The starting design was a nanobody (VHH) modelled against a patatin from Alicyclobacillaceae, sitting on a patch of helices and loops that included the target's C-terminal end.

Target sequence: MSDGHRAREKVKVGVALGSGGAKGFAHIGVLLAFAEHGVPVHAIAGSSMGALVAGVYAMGVSPRVMRALAVNLRRRHWLDFTVPKMGFIQGEKVRAVVATMTRQGTFADTAIPLAIVATDLIQRQLVVFRSGLIADAVRASISIPGVFVPVVRDGAVYVDGGVLERVPVQACWDLGVDLVIAVDVGVTPRGTPPTSVMDVIMQSLELMQDEALRARDRGASLTLVPDVSHIGTAQFQRASEAIDLGYQAAVAQLDRIWDAIDRAGAFVS

Starting nanobody: QLQLVESGGGLVQAGGSMRLSCAASRNIENTILGWHRQAPGKQRELVAKIRDDITSYADSVKGRFTISRDNTKNTVYLQMNSLKVEDTAVYYCAALRLTNMETYWGQGTQVTVSS

Backbone model:
Amino acid sequence: MSDGHRAREKVKVGVALGSGGAKGFAHIGVLLAFAEHGVPVHAIAGSSMGALVAGVYAMGVSPRVMRALAVNLRRRHWLDFTVPKMGFIQGEKVRAVVATMTRQGTFADTAIPLAIVATDLIQRQLVVFRSGLIADAVRASISIPGVFVPVVRDGAVYVDGGVLERVPVQACWDLGVDLVIAVDVGVTPRGTPPTSVMDVIMQSLELMQDEALRARDRGASLTLVPDVSHIGTAQFQRASEAIDLGYQAAVAQLDRIWDAIDRAGAFVS
Amino acid sequence: QLQLVESGGGLVQAGGSMRLSCAASRNIENTILGWHRQAPGKQRELVAKIRDDITSYADSVKGRFTISRDNTKNTVYLQMNSLKVEDTAVYYCAALRLTNMETYWGQGTQVTVSS
């Protein structure tokens, strides 16, 4: 094999999948494009919807299978409304779906290293899950404030990872990779009106995150931004469209992705 | 522009220890730092790398070499113990700047291990 081919094989590529509700179906499209064009994924991290996709992917489920499941998913399969006290959706149905898709797997069972992030309201910090049941970590990560009942465990109160970190770039770096490709589905252009309570919450979190992020190093090697701003965060019936847009965003950046891999290869050789 | 300046090289007897230092001209928080070496007549090889607290080593130096960093001094270190004659090389500090994906190299420092 040529020296350039050998250098690429030494580069450990990490993928960080951001929060975004239904916009996060685009992550499946990105992973499908990577699989079809030979972009390796050695480690994966996720927040909220990105955590769901990352967890299922890390258990070895192909992007093609994930697309088929996403297109056929109905609201009744994962929404379990409750008497409101701390949230409107209990979240056991979503946890059960993820548990089935991950075959009751733990972080020790994954084919590649996995990290899932959530926000601990009591300790006021980001929490990175790297052990235990994947479905439980995903359930904690998707607990959108005001929508899902928070996950209460051992003195912690977990809410959505997007409260503190929309795209879990640092958690991905901490998996021991040479390169992080971030996928940000939560970018909202100026002038975009929210169309649901979930949109209001998610746009508000995005704004707060944008201010906080200016003060911190986020160091992704490359960020993919699928054109999903017109898809509402609760429009789960638009999964096929979101997936196609994620695929297109990845394909449009393939030259830059391979350039980043080659530059990291020059360092690791 | 990131500049790297190595120090600490020299002559040491086999079985001895040596610590290399690499001072960076700028903040190293968004950077993968590493040490490469090039023995006479051989290709340059990565010996150790570090990102935050995550380290990695070539098989030939595992258990003998330790990479570390001090972000407040913008400095990366290579502690080399149980040195062997085959560790003789020019050691280069390298940095992969994550914001532009550019690799920066120091001028190198000679390490000579005598029997």

Every structure and binding effect described here was predicted by a model, and none was measured. Residues are numbered sequentially along each chain, not by an antibody scheme.

The nanobody's I32, K49, A94 and L96 gathered around target F267, whose backbone accepted a hydrogen bond from framework residue H36. Binder I32, R51 and L98 lay against target W173, while M101 in CDR3 nestled among target L179, S221, A260, R263 and A264. Salt bridges joined binder K49 to target D178 and binder E102 to target R263. This design was the first incumbent, the best so far, on which each trial was built and against which it was judged.

Trial 1, T103W in CDR3, made predicted binding much weaker. The threonine had only grazed target R263 and F267, and with tryptophan the nanobody could not be placed reliably. The large indole may not have fitted there.

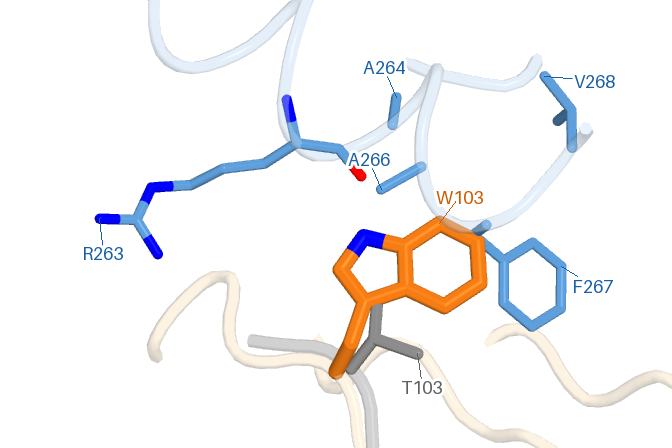
T103W laid onto the earlier pose near target R263 and F267, with the old side chain gray, the new one orange and target residues blue. The close-ups each come from a single predicted structure, whose polar contacts are dashed; the text counts only contacts that most of the models share.

Trial 2 introduced E29V/M101L, and predicted binding was weaker. E29 in CDR1 had no lasting target contact, whereas M101 had filled the patch around target L179 and A264. The variant's pose was uncertain. Branched leucine may have fitted less well than flexible methionine, but neither substitution was tested alone.

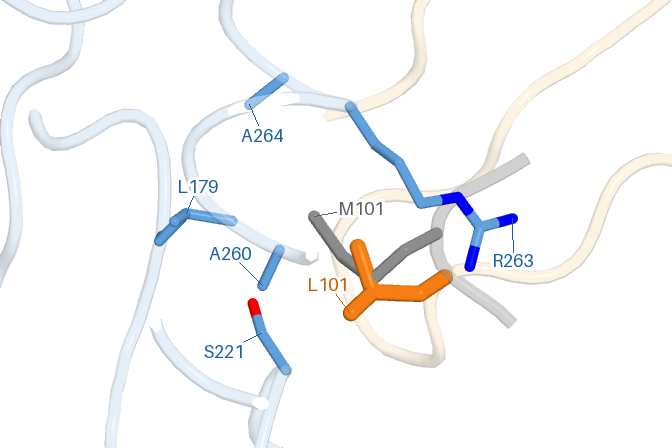
M101L beside target L179, S221, A260, R263 and A264.

In trial 3, R51S in CDR2 weakened predicted binding sharply. Arginine had rested against target W173, and the serine variant found no dependable pose. Serine was probably too short to cover the ring.

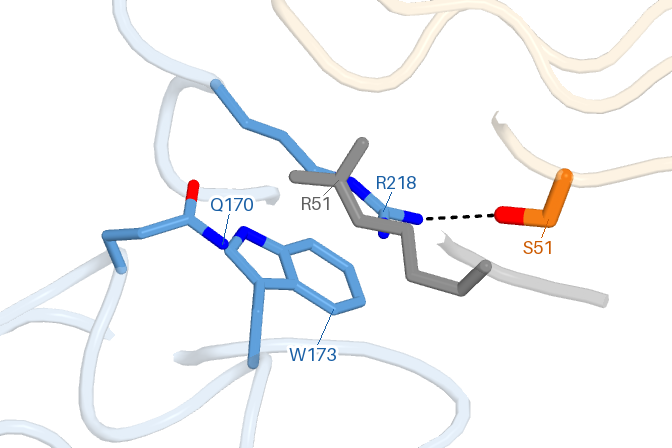
R51S with target Q170, W173 and R218.

Trial 4, I32R/R51E, left predicted binding about the same. In CDR1, R32 gave up target W173, kept target D178 and F267, and hydrogen-bonded to the D178 backbone. E51 traded the W173 contact for a salt bridge to target R218, which binder D52 also engaged, while binder K49 lost its bridge to target D178. Gains and losses may have cancelled, and the incumbent stayed.

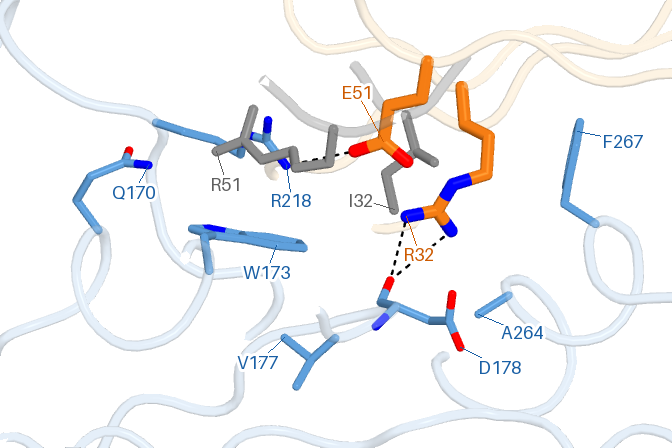
I32R/R51E among target W173, D178, R218 and F267.

With R51V in trial 5, predicted binding was far weaker, and no trustworthy pose emerged. A short hydrophobic side chain apparently could not replace arginine beside target W173, suggesting a need for reach or charge.

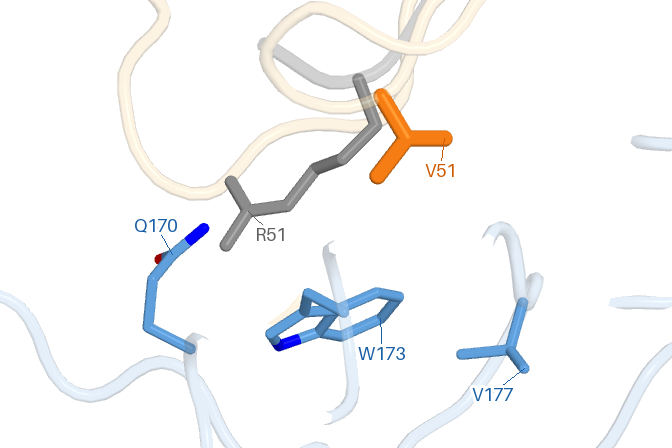
R51V laid onto the earlier pose near target Q170, W173 and V177.

Trial 6 tested E102G in CDR3 and gave weaker predicted binding. Glycine removed the carboxylate that had paired with target R263, and the nanobody's placement became uncertain. That salt bridge may have helped anchor the starting design.

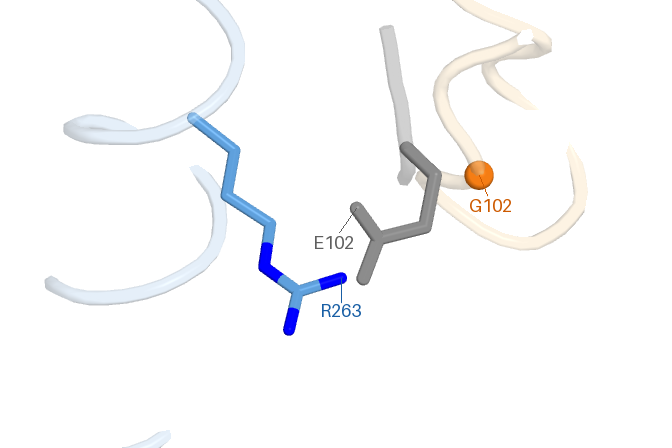
E102G next to target R263.

Trial 7, I32L, made little difference to predicted binding and was not kept. Isoleucine had touched target W173, D178 and F267, while leucine touched only F267, so the other contacts seemed dispensable at this position.

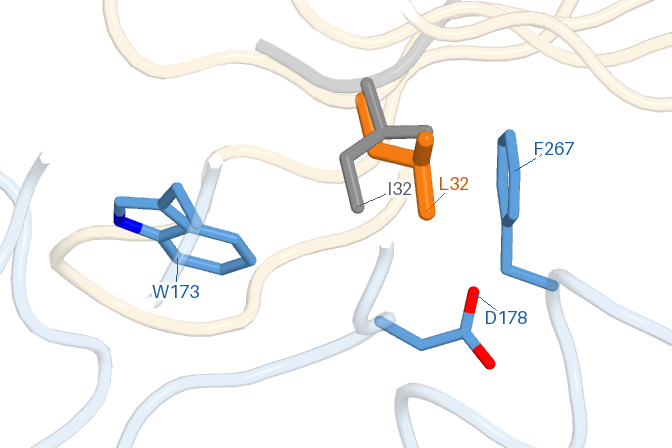
I32L with target W173, D178 and F267.

Trial 8, I32V, made predicted binding stronger and became the incumbent. Like leucine, valine touched only target F267, but this time the surrounding contacts rearranged. Binder H36 moved its hydrogen bond to the backbone of target A266, K49 bonded to the backbone of target F267, and framework L46 came against that residue. The salt bridge from K49 to target D178 and the hydrogen bond from D52 to target Q170 disappeared. The smaller side chain plausibly let F267 settle better, although some of the same shifts had brought no net gain in trial 4.

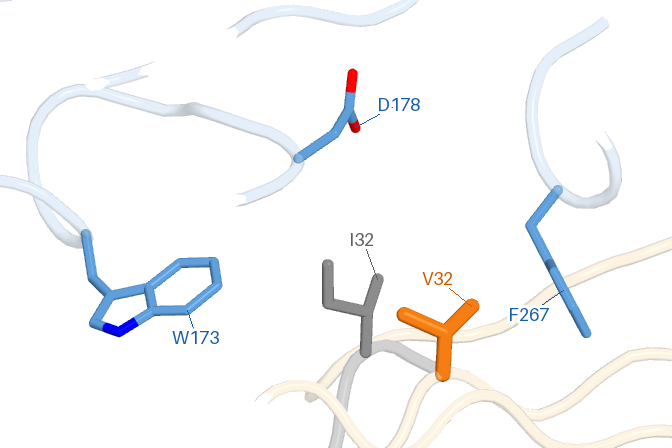
I32V with target W173, D178 and F267.

In trial 9, L98F in CDR3 weakened predicted binding. Phenylalanine preserved leucine's contact with target W173 and its backbone hydrogen bond to target S221, and also reached target R218. These contacts did not explain the decline.

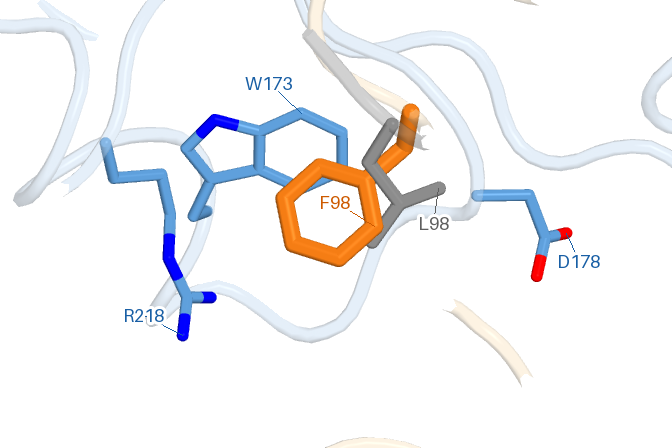
L98F near target W173, D178 and R218.

Trial 10 made R51Y, and predicted binding fell steeply. In the incumbent, arginine donated a hydrogen bond to the backbone of target V177, whereas the tyrosine variant had no reliable pose. Bulk alone seemed insufficient, since the only side chains tolerated here had been flexible and charged.

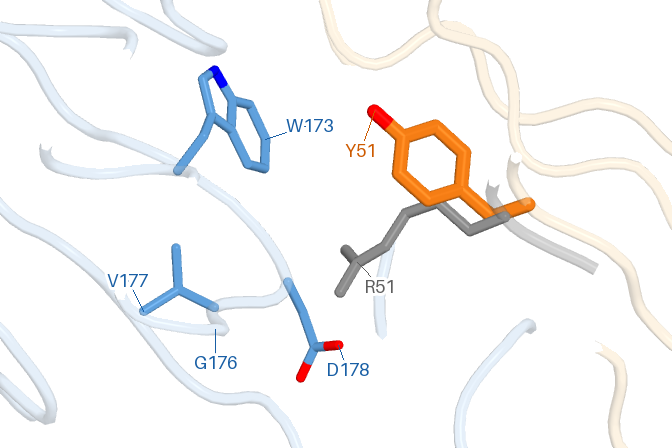
R51Y beside target W173, G176, V177 and D178.

After S56G in trial 11, predicted binding was essentially unchanged, and serine was retained. This CDR2 residue had only brushed target S269, and glycine made no persistent contact, so there was probably little to lose.

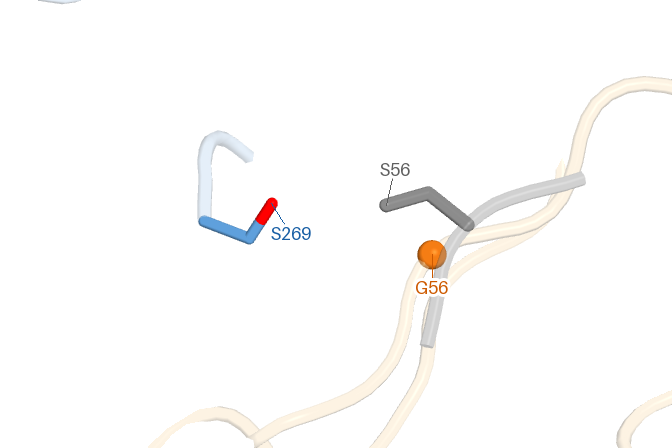
S56G near target S269.

Trial 12 combined E29D/L33V in CDR1, and predicted binding was stronger, so both were carried forward. Neither position held a steady target contact before or after, and binder R51 lost its hydrogen bond to target V177. The contacts offered no explanation. An indirect effect on loop shape was possible, but neither substitution could be credited alone.

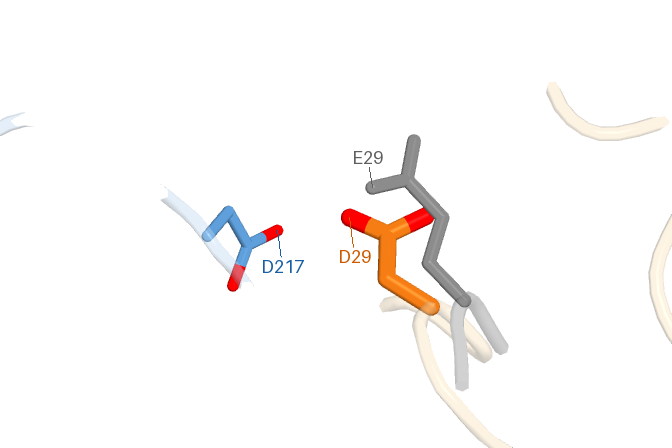
E29D with target D217.

Trial 13 repeated E102G, which now left predicted binding about level and was not adopted. In this incumbent the glutamate merely skimmed target R263, as did glycine, and packing against R263 passed from binder T103 to M101. Unlike in trial 6, there was no salt bridge to lose, which probably accounted for the difference.

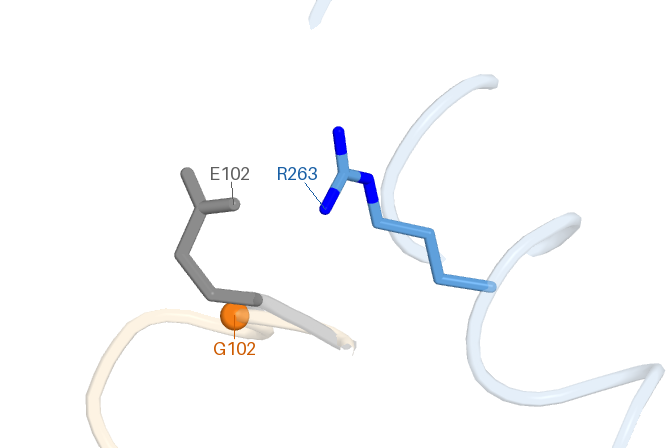
E102G alongside target R263.

Trial 14, T99W/E102D in CDR3, produced weaker predicted binding. T99 had sat against target G219, whereas tryptophan made only glancing contact along the target loop from R218 to S221. D102 formed a salt bridge with target R263 and L98 gained a backbone hydrogen bond to target S221, but T103 lost its packing on R263. Looser packing may have outweighed the polar gains, though the substitutions' effects could not be separated.

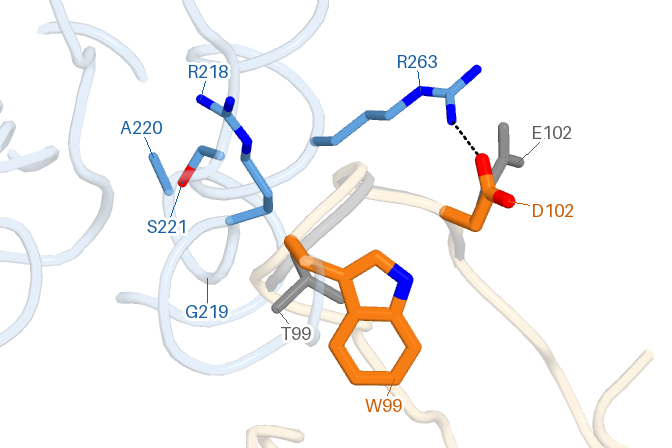
T99W/E102D with target R218, G219, A220, S221 and R263.

In trial 15, E102P made predicted binding much weaker. Proline, like glutamate, hardly touched target R263. Binder T103 lost its contact with that arginine, and R51 regained its bond to target V177. Because glycine had shed the same T103 contact harmlessly, the likelier cause was proline's constraint on the CDR3 backbone.

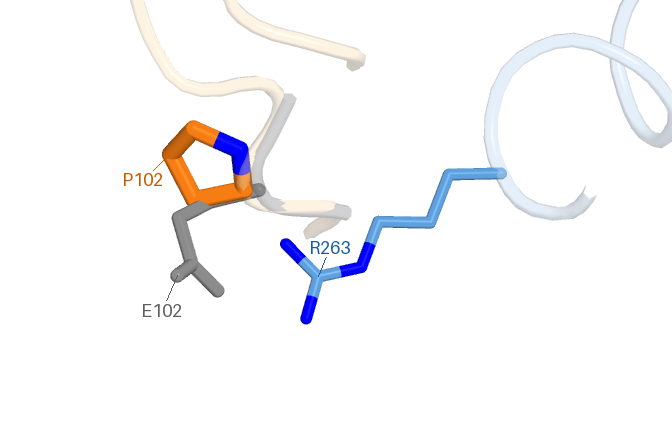
E102P next to target R263.

Trial 16, T103L, strengthened predicted binding and was kept. Threonine had leaned on target R263, whereas leucine lay against target F267, as binder K49 now did too. A medium-sized aliphatic side chain presumably helped enclose the phenyl ring without tryptophan's bulk, although tryptophan had been tested only in the starting design.

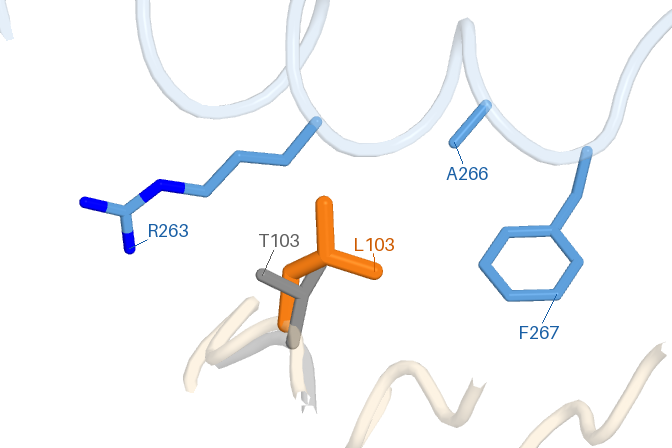
T103L with target R263, A266 and F267.

The best design overall carried E29D/I32V/L33V/T103L, with a confidently modelled interface and much stronger predicted binding than the start.

Final nanobody: QLQLVESGGGLVQAGGSMRLSCAASRNIDNTVVGWHRQAPGKQRELVAKIRDDITSYADSVKGRFTISRDNTKNTVYLQMNSLKVEDTAVYYCAALRLTNMELYWGQGTQVTVSS

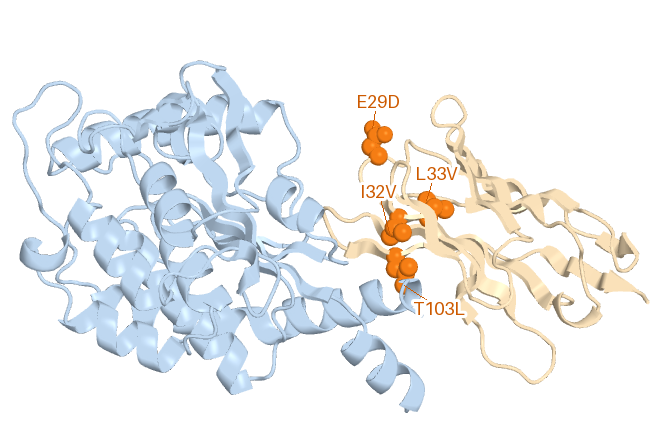
The whole final complex, with the target pale blue, the binder pale orange and side chains that differ from the start as orange spheres.

The predictions favored a binder that enclosed target F267 with small and medium aliphatic side chains, here V32, L46, A94, L96 and L103, while H36 and K49 hydrogen-bonded to the target backbone at A266 and F267. At target W173 they favored leucine at binder position 98 and arginine at 51, where glutamate was tolerated in its one test, alongside I32R. Methionine at 101, against target L179 and A264, and threonine at 99, against target G219, also looked worth keeping, though each was changed only in a pair. D29 and V33 were favored together despite making no steady contact, and glutamate at 102 seemed to beat glycine only when it bridged to target R263. The predictions argued against serine, valine or tyrosine at 51, proline at 102, and large aromatics at 98, 103 and possibly 99.